A phenylalanine sat on a helix of the target, an isoprenyl transferase from Bacteria candidate phyla, with leucine and isoleucine side chains nearby and lysines and glutamates around them. An 89-residue minibinder was modelled against this surface and altered by a script, each variant being built on the best design so far, called the working design. All structures and outcomes here were computed rather than measured, and real binding may differ.

Target sequence: MMKNLPKHLVALPDGNRRWAKKRGKAPWEGHREGVEKFWEVCEEVFEIGIPYFTFWAASEDNLKKRSTIEVKFLVLILKNELFKKDLFERLEKNEVRLRVFGRWNDILKDKELERMIGDLEKRTAKFKKHNLTILFGYDGKREMMEAMESLKKEKEINYEKVKSALWTGDLPAVDYLIRTGGEPHWSAGFMMWLTADAQFYFTEKLWPDFGRAELHKALEEYASRERRTGK

Starting binder: MAIRFGSMTFYVVRLKTPDGETVFGITILQEGETLEEARERARNPNSPFAIKLDPEEAKELLELLLGGDEEATKEIIEEVLSLPLEEER

Modelled complex:
């Protein structure tokens, strides 16, 4: 029974390709293993009672820099994953609302993928207990710029208006952010508004090696920091 | 032709388009699906669950999936590029 859990946990997964390289495997084996680990971590996060989990699946830059062939292949994989009947059942089991934010649709330009993601978001919108947010083709500076564009005719700007204009505006402030892969730095203005007061956890573990035990270690550190501040 | 990649199985067919061009239809074998069902989907590579690639694109994808410098990878690519030609559906 862990006390002082974050309300909003974020994962920045890194190291999938390095994981595969170390094992003499093709780069896409690392990405496949990363998807399996995503589900392990996601399900554990909600099972222990954290109501908001956000996962950075791909930056805008990373999607734009992929070759046409890599994009076609990624879209094929995503559609096959979304077609699986048990995907909705996995979300329903933990009463998980799914939201997907970012420029993925503008970049990938696949009508069926758009429909499938949209349908899943719509079907899960009724769930209130847990919230899964996938940031896909996401850049925090882009999010902020679009918020500014939407507000340019407003005579008054305040914190509530700015937050409401963000793609992620319905989410609570981020409490804890975990980055794997041994790179202790922040990228692309990631969720800059919502992470303003977040605690950060950096680990050398590569994402495919970051399982339940590693998650619990990170959460124990969060709880320890919160006790020191009297929270 | 079925190509196993970890827990996924890809199905690749070599096709002749109505315009006479050679392309490849590629799909992923879905859970509970037969190879013939995957083959039929790959023959219709404009469908939502398949992709259509020209020969250079198909080679690029296979190199990406299989690690393009290995002898086994080159052998599989050559086998794919020489598959019997079927009609695009």
């Amino acid at each position: 029974m862990m006390k002082n859990l974050p309300k909003h946990l974020v994962a920045l997964p890194d190291g999938n390709r390095r994981w595969a390289k170390k094992r003499g495997k093709a780069p896409w084996e690392g990405h496949r293993e990363g998807v399996e680990k995503f589900w392990e971590v996601c399900e554990e996060v909600f099972e222990i009672g954290i109501p908001y989990f956000t996962f950075w699946a791909a930056s805008e830059d990373n999607l734009k820099k992929r070759s046409t062939i890599e994009v076609k292949f990624l879209v094929l994989i995503l559609k096959n994953e979304l077609f699986k009947k048990d995907l909705f059942e996995r979300l329903e089991k933990n009463e998980v609302r799914l939201r997907v934010f970012g420029r993925w649709n503008d970049i990938l330009k696949d009508k069926e993928l758009e429909r499938m993601i949209g349908d899943l978001e719509k079907r899960t919108a009724k769930f209130k207990k847990h919230n899964l947010t996938i940031l896909f083709g996401y850049d925090g500076k882009r999010e902020m710029m679009e918020a500014m564009e939407s507000l340019k005719k407003e005579k008054e700007i305040n914190y509530e208006k700015v937050k409401s204009a963000l793609w992620t505006g319905d989410l609570p402030a981020v409490d804890y952010l975990i980055r794997t892969g041994g790179e202790p730095h922040w990228s692309a203005g990631f969720m800059m508004w919502l992470t303003a007061d977040a605690q950060f956890y950096f680990t050398e573990k590569l994402w495919p090696d970051f399982g339940r035990a590693e998650l619990h270690k990170a959460l124990e550190e969060y709880a320890s920091r919160e006790r020191r501040t009297g929270k | 032709m079925a190509i196993r990649f970890g827990s996924m199985t890809f199905y690749v067919v070599r096709l002749k388009t109505p315009d006479g061009e050679t392309v490849f239809g590629i799909t992923i074998l879905q859970e509970g699906e037969t190879l013939e069902e995957a083959r039929e989907r790959a023959r219709n590579p404009n469908s939502p669950f398949a992709i259509k690639l020209d020969p250079e694109e198909a080679k690029e994808l296979l190199e990406l999936l299989l690690g393009g410098d290995e002898e086994a990878t080159k052998e599989i690519i050559e086998e794919v590029l020489s598959l019997p030609l079927e009609e695009e559906r």

At the start, binder Phe10, Leu61 and Leu65 surrounded that phenylalanine, target Phe73. Binder Ile28, on the third strand, lay against target Leu76, Ile77 and Asn80, while a loop carrying binder Phe49 reached target Lys79, Phe83 and Met116.

Per the model, binding after Phe10Tyr + Ile28Trp + Glu57Tyr + Leu65Lys moved sharply downward from the start. Binder Tyr10 added a hydrogen bond to target Trp28, but in the second helix Tyr57 gave up the salt bridge to target Lys72, and Lys65 left target Phe73. The pose also shifted, perhaps to accommodate the bulky tryptophan, though no swap could be blamed alone.

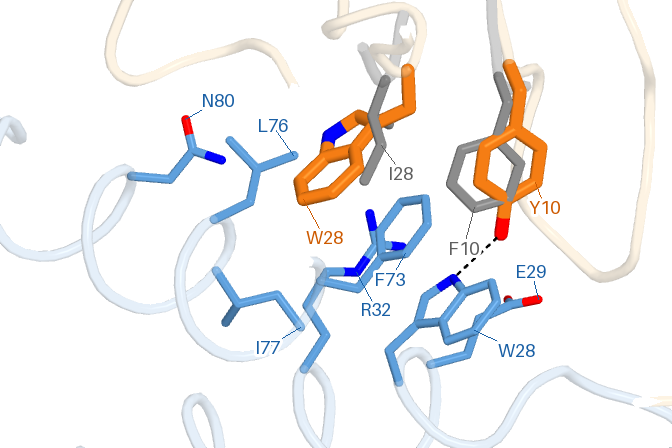
Ile28Trp and Phe10Tyr near target Trp28, Phe73 and Leu76, with the old binder laid onto the new pose, old side chains gray, new ones orange and target residues blue. Throughout, dashed lines are the polar contacts of just the one model drawn; some don't hold up in repeat predictions, and the text doesn't count them.

With Gln30Arg + Leu64Tyr, predicted binding appeared essentially unaffected. The loop arginine kept glutamine's contact with target Phe83 but lost its hydrogen bond to target Asn80. Binder Tyr64 reached target Phe73 as well as Glu70. The starting sequence remained the working design.

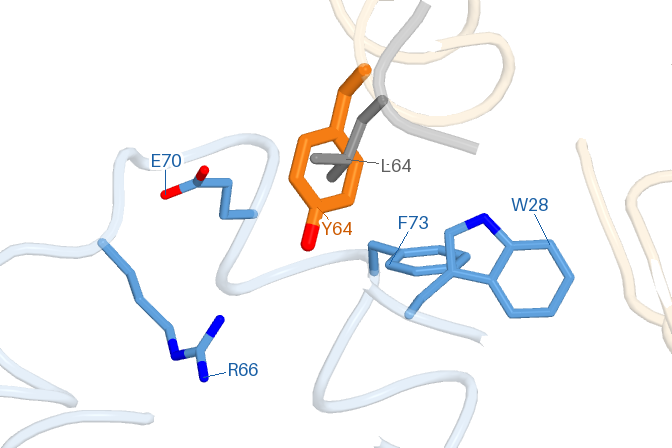
Leu64Tyr beside target Glu70 and Phe73.

The next variant modelled was Phe5Arg + Ile28Lys + Phe49Tyr + Leu64Ile, and it appeared to impair binding severely. Binder Arg5 exchanged packing against target Ala26 and Trp28 for a salt bridge to Glu29, and binder Lys28 abandoned target Leu76, Ile77 and Asn80 for one to Glu81. The other swaps preserved their contacts. Exposed salt bridges compete with water, so these may have repaid little of the lost nonpolar packing.

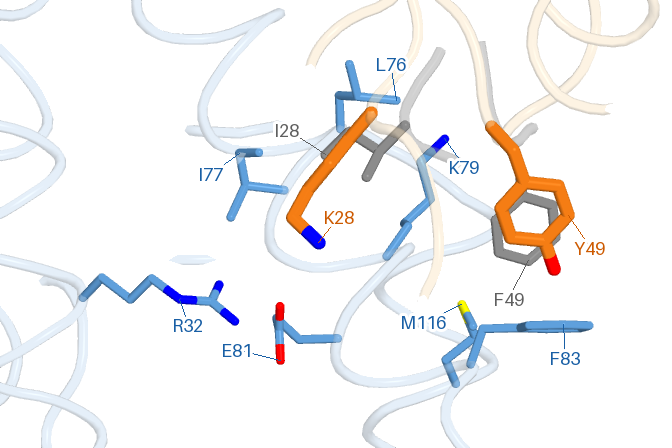
Phe49Tyr and Ile28Lys among target Leu76, Ile77, Glu81 and Phe83.

After Ala50Glu + Leu64Phe, computed binding fell far below that of the working design. Binder Phe64 added contact with target Phe73, as the tolerated tyrosine had, and Glu50 only grazed target Leu76, like the alanine before it. However, binder Pro48 lost its backbone hydrogen bond to target Lys79, and Phe49 lost target Met116, suggesting that the glutamate had disturbed their loop.

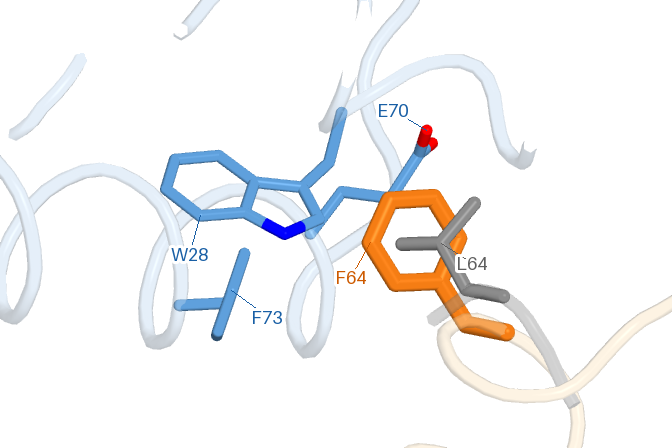
Leu64Phe with target Trp28, Glu70 and Phe73.

In the presence of Ile51Leu + Leu81Ala, modelled binding appeared about the same. On the binder's fourth strand, leucine rested against target Lys72 and Leu76 just as its isomer had. Binder position 81, in the third helix, made no lasting target contact in either form. Neither swap was kept.

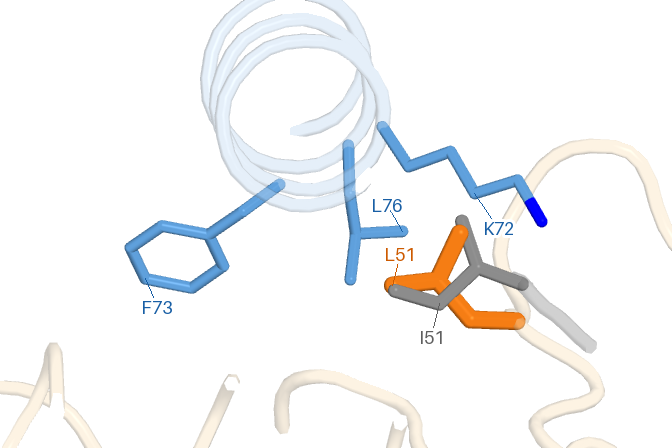
Ile51Leu beside target Lys72 and Leu76.

Modelling Phe49Trp + Glu57Leu suggested greatly impaired binding. The tryptophan met the same target residues as phenylalanine, finding no new partner for its extra bulk. Binder Leu57 could not pair with target Lys72 and only brushed Ile69, against which binder Leu53 now settled. The lost charge pair, the larger ring or both may have been responsible.

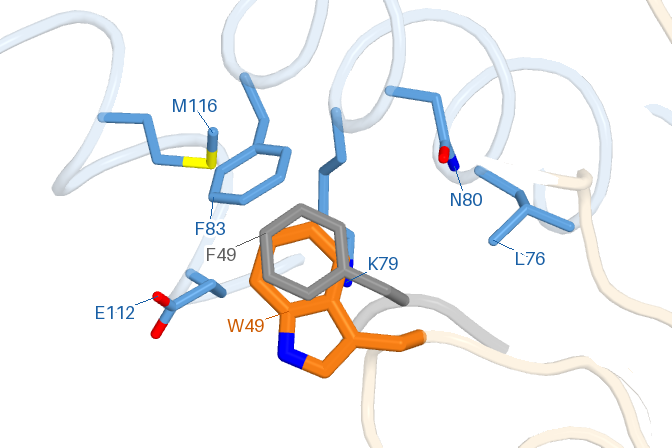
Phe49Trp among target Lys79, Phe83 and Met116.

Per the model, Ile3Lys + Gln30Arg + Phe49His + Leu65Ile moved binding upward. Binder His49 gave up target Phe83 but kept Lys79 and Met116 and hydrogen-bonded to Glu112. Histidine offers a flat ring with polar nitrogens, a plausible match for a spot where nonpolar and charged groups meet. Binder Ile65 stayed on target Phe73 and gained a backbone hydrogen bond to target Trp28, which binder Phe10 now touched too. Binder Arg30 lay against target Phe83, and Lys3 had no steady partner. No swap could claim sole credit, and all four entered the working design.

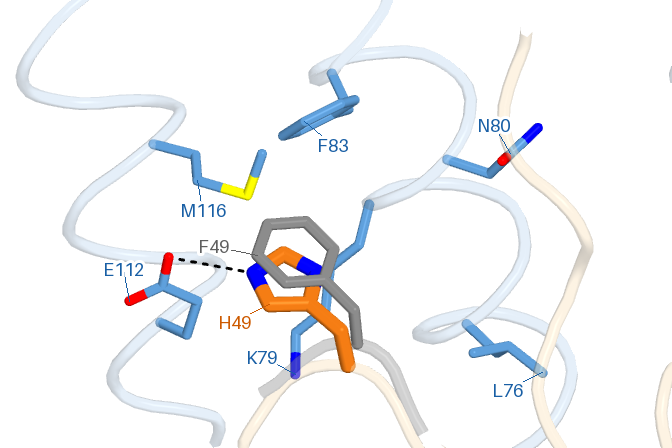
Phe49His with target Lys79, Phe83, Glu112 and Met116.

With Gly6Arg + Ile28Thr + His49Gln + Glu57Tyr, predicted binding appeared greatly diminished relative to the new working design. The binder could not be placed reliably, so there were no new contacts to interpret. The swaps had replaced side chains serving target Leu76, Glu112 and Ile69, possibly weakening several parts of the interface at once.

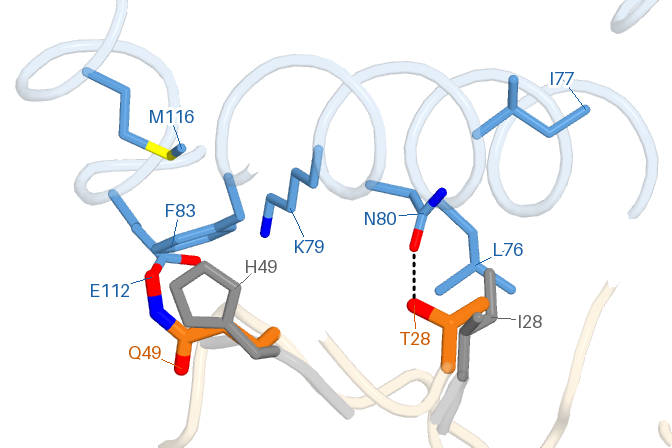
His49Gln and Ile28Thr with target Leu76, Ile77 and Glu112.

Next came Ile28Val + Ser47Asn + His49Phe + Leu64Ile, which appeared to leave modelled binding unaffected. The shorter binder Val28 lost target Ile77, but binder Phe10 picked it up. Binder Phe49 traded the hydrogen bond to target Glu112 for contact with Phe83, while binder Ile64 kept leucine's partners and Asn47 made no steady contact. These modest exchanges may have balanced out, and none was carried forward.

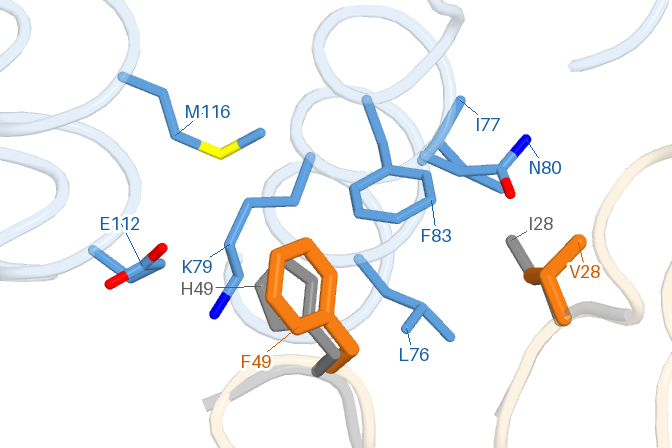
His49Phe and Ile28Val with target Leu76, Ile77, Phe83 and Glu112.

Computed binding after Pro48Glu + Ala50Phe + Leu53Met + Leu64Asn dropped steeply. Binder Glu48 formed a salt bridge to target Arg115 but also sat close to the like charge of Glu112. Binder Asn64 withdrew from target Ile69, Glu70 and Phe73. Binder Met53 reached target Ile69, whereas Phe50 found no stable partner. Repulsion in the loop and lost packing on the helix were both plausible costs.

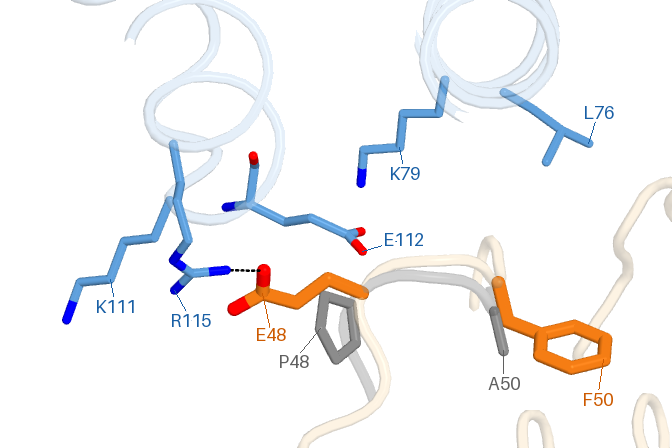
Pro48Glu and Ala50Phe near target Lys79, Glu112 and Arg115.

In the presence of Arg30Gln + His49Phe + Ile65Leu + Glu88Leu, predicted binding appeared diminished. Three swaps restored starting residues, and Leu88 did not engage the target. Hydrogen bonding to target Asn80 returned through binder Gln30, and binder Leu65 kept the backbone bond to target Trp28, but Phe49 could not hydrogen-bond to target Glu112. Binder Phe10 also lost target Trp28, and Ile51 lost target Lys72. Since His49Phe had been tolerated in other company, the decline probably reflected the combination.

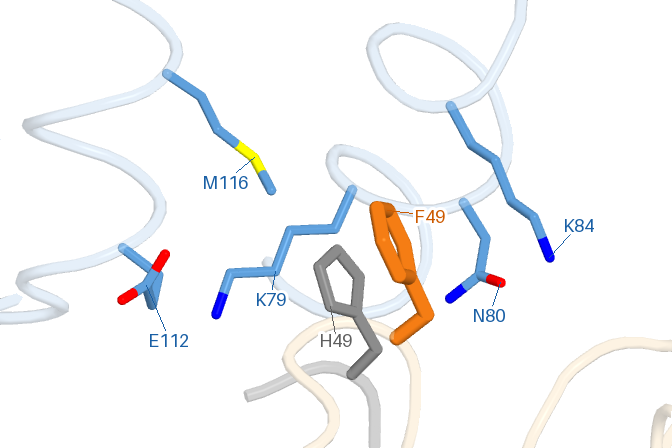
His49Phe among target Lys79, Asn80, Glu112 and Met116.

The pair Pro48Asp + His49Arg was modelled next and appeared to impair binding greatly. Binder Arg49 made a salt bridge to target Glu112 but left Lys79. Binder Asp48 lost proline's backbone hydrogen bond to that lysine and put a negative charge beside target Glu112. Both acidic replacements of Pro48 had now accompanied large losses, consistent with repulsion or with a loop that relied on proline's rigidity.

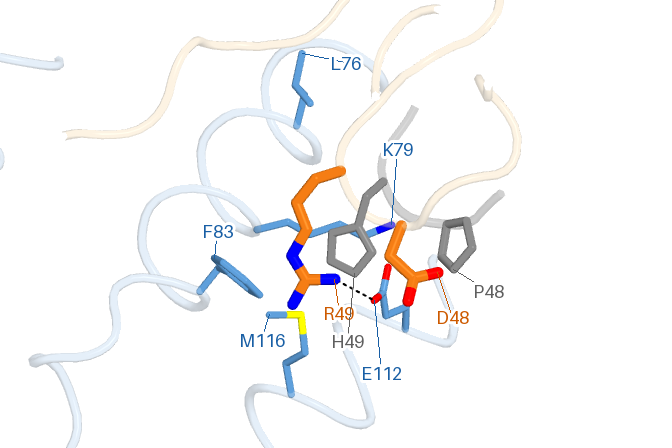
His49Arg and Pro48Asp near target Lys79, Phe83 and Glu112.

Per the model, binding after Gly6Lys + Met8Glu + Ile26Tyr + Ile28Arg moved far downward, and no dependable arrangement of the complex emerged. In the working design, binder Met8 on the second strand had lain against target Trp28, Arg32 and Ile77, sharing the last with binder Ile28. Placing charges at both positions may have made that largely nonpolar surface costly to cover.

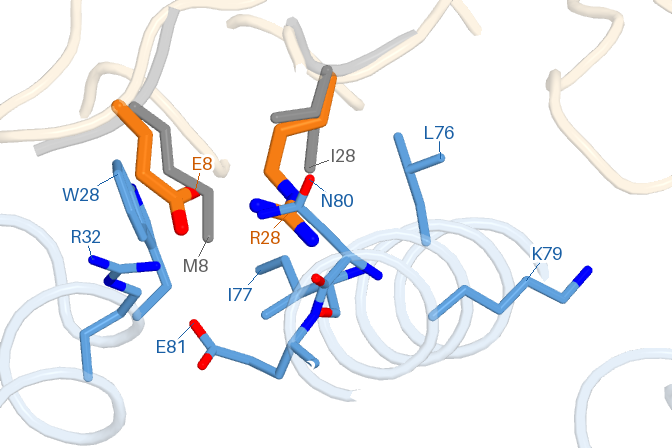
Met8Glu and Ile28Arg, with the variant laid onto the earlier design's pose, near target Trp28, Arg32, Leu76 and Ile77.

With Ile28Tyr + Ile65Tyr, computed binding appeared much diminished. Binder Tyr28 touched target Lys79 in place of Ile77. Binder Tyr65 retained target Phe73 but lost the backbone hydrogen bond to target Trp28, and neighbouring Leu64 lost target Ile69. Although binder Lys52 gained a backbone hydrogen bond to target Lys72, the rings may have been too large for spaces that suited isoleucine.

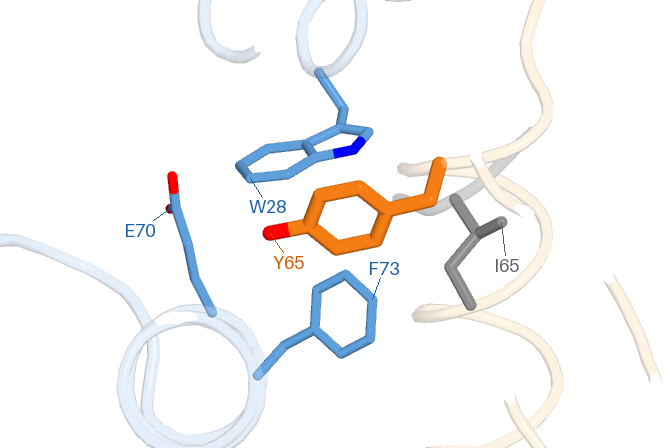
Ile65Tyr beside target Trp28, Glu70 and Phe73.

When Ser7Glu + His49Glu + Ile51Tyr + Ile65Tyr was modelled, it appeared to impair binding severely. Binder Glu7 lost serine's hydrogen bonds to target Glu29 and Arg32, and binder Glu49 faced target Glu112 with a like charge where histidine had offered a hydrogen bond. Both tyrosines still met the target, but binder Phe10 lost target Trp28 and Phe73. New contacts, including a salt bridge from binder Arg30 to target Glu112, apparently could not compensate.

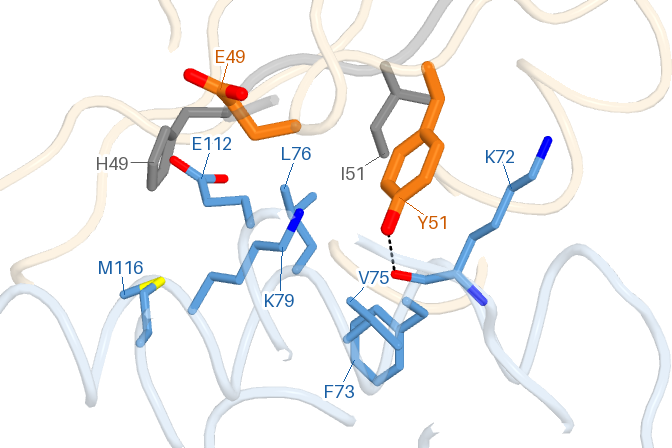
His49Glu and Ile51Tyr with target Lys72, Leu76 and Glu112.

After Phe5Ile + Ile51Leu, predicted binding moved upward, and both swaps were kept. Binder position 5, on the first strand, only skimmed the target before and after, and Leu51 retained target Lys72 and Leu76. Binder Glu57 regained the salt bridge to target Lys72 seen at the start. Ile51Leu had earlier been part of a neutral variant, so the gain may have depended on Phe5Ile or on the changed background. The direct contacts did not explain it.

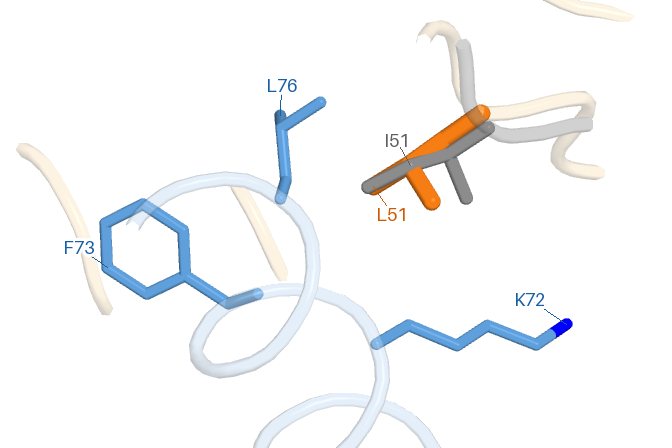
Ile51Leu with target Lys72, Phe73 and Leu76.

That variant was the best overall, with a confidently modelled interface and better predicted binding than the start. It carried Ile3Lys + Phe5Ile + Gln30Arg + Phe49His + Ile51Leu + Leu65Ile.

Final binder: MAKRIGSMTFYVVRLKTPDGETVFGITILREGETLEEARERARNPNSPHALKLDPEEAKELLELILGGDEEATKEIIEEVLSLPLEEER

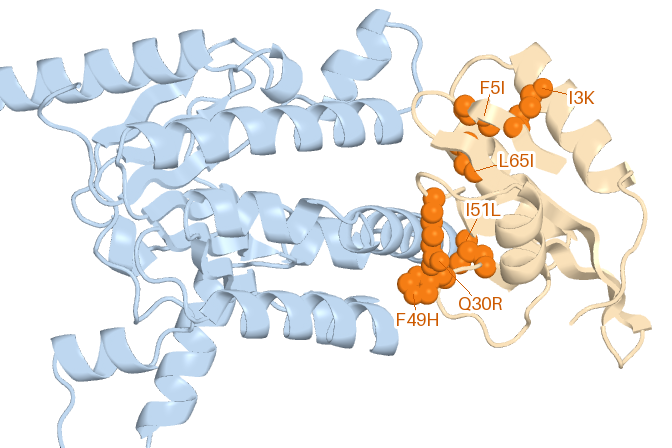
The whole final complex, with the target pale blue, the binder pale orange and side chains that differ from the start as orange spheres.

Taken together, the predictions favored a closely fitted nonpolar cover over target Trp28, Ile69, Phe73, Leu76 and Ile77. The binder supplied it through Met8, Phe10, Ile28 and Leu51 on its strands and Leu61, Leu64 and Ile65 on its second helix. Binder position 28 fared best with isoleucine or valine, and positions 51 and 65 with aliphatic side chains, while position 64 also tolerated isoleucine or tyrosine. At the rim, the favored arrangement paired binder Glu57 with target Lys72, rested binder Arg30 on target Phe83, and set binder Pro48 and a modest ring at 49, histidine or phenylalanine, against target Lys79, Glu112 and Met116.

Although the swaps were always tested in groups, the predictions argued against charges or large rings at binder positions 28 and 65, acidic residues at 48 to 50, and removal of the glutamate at 57. They also disfavored giving up nonpolar packing to gain a salt bridge.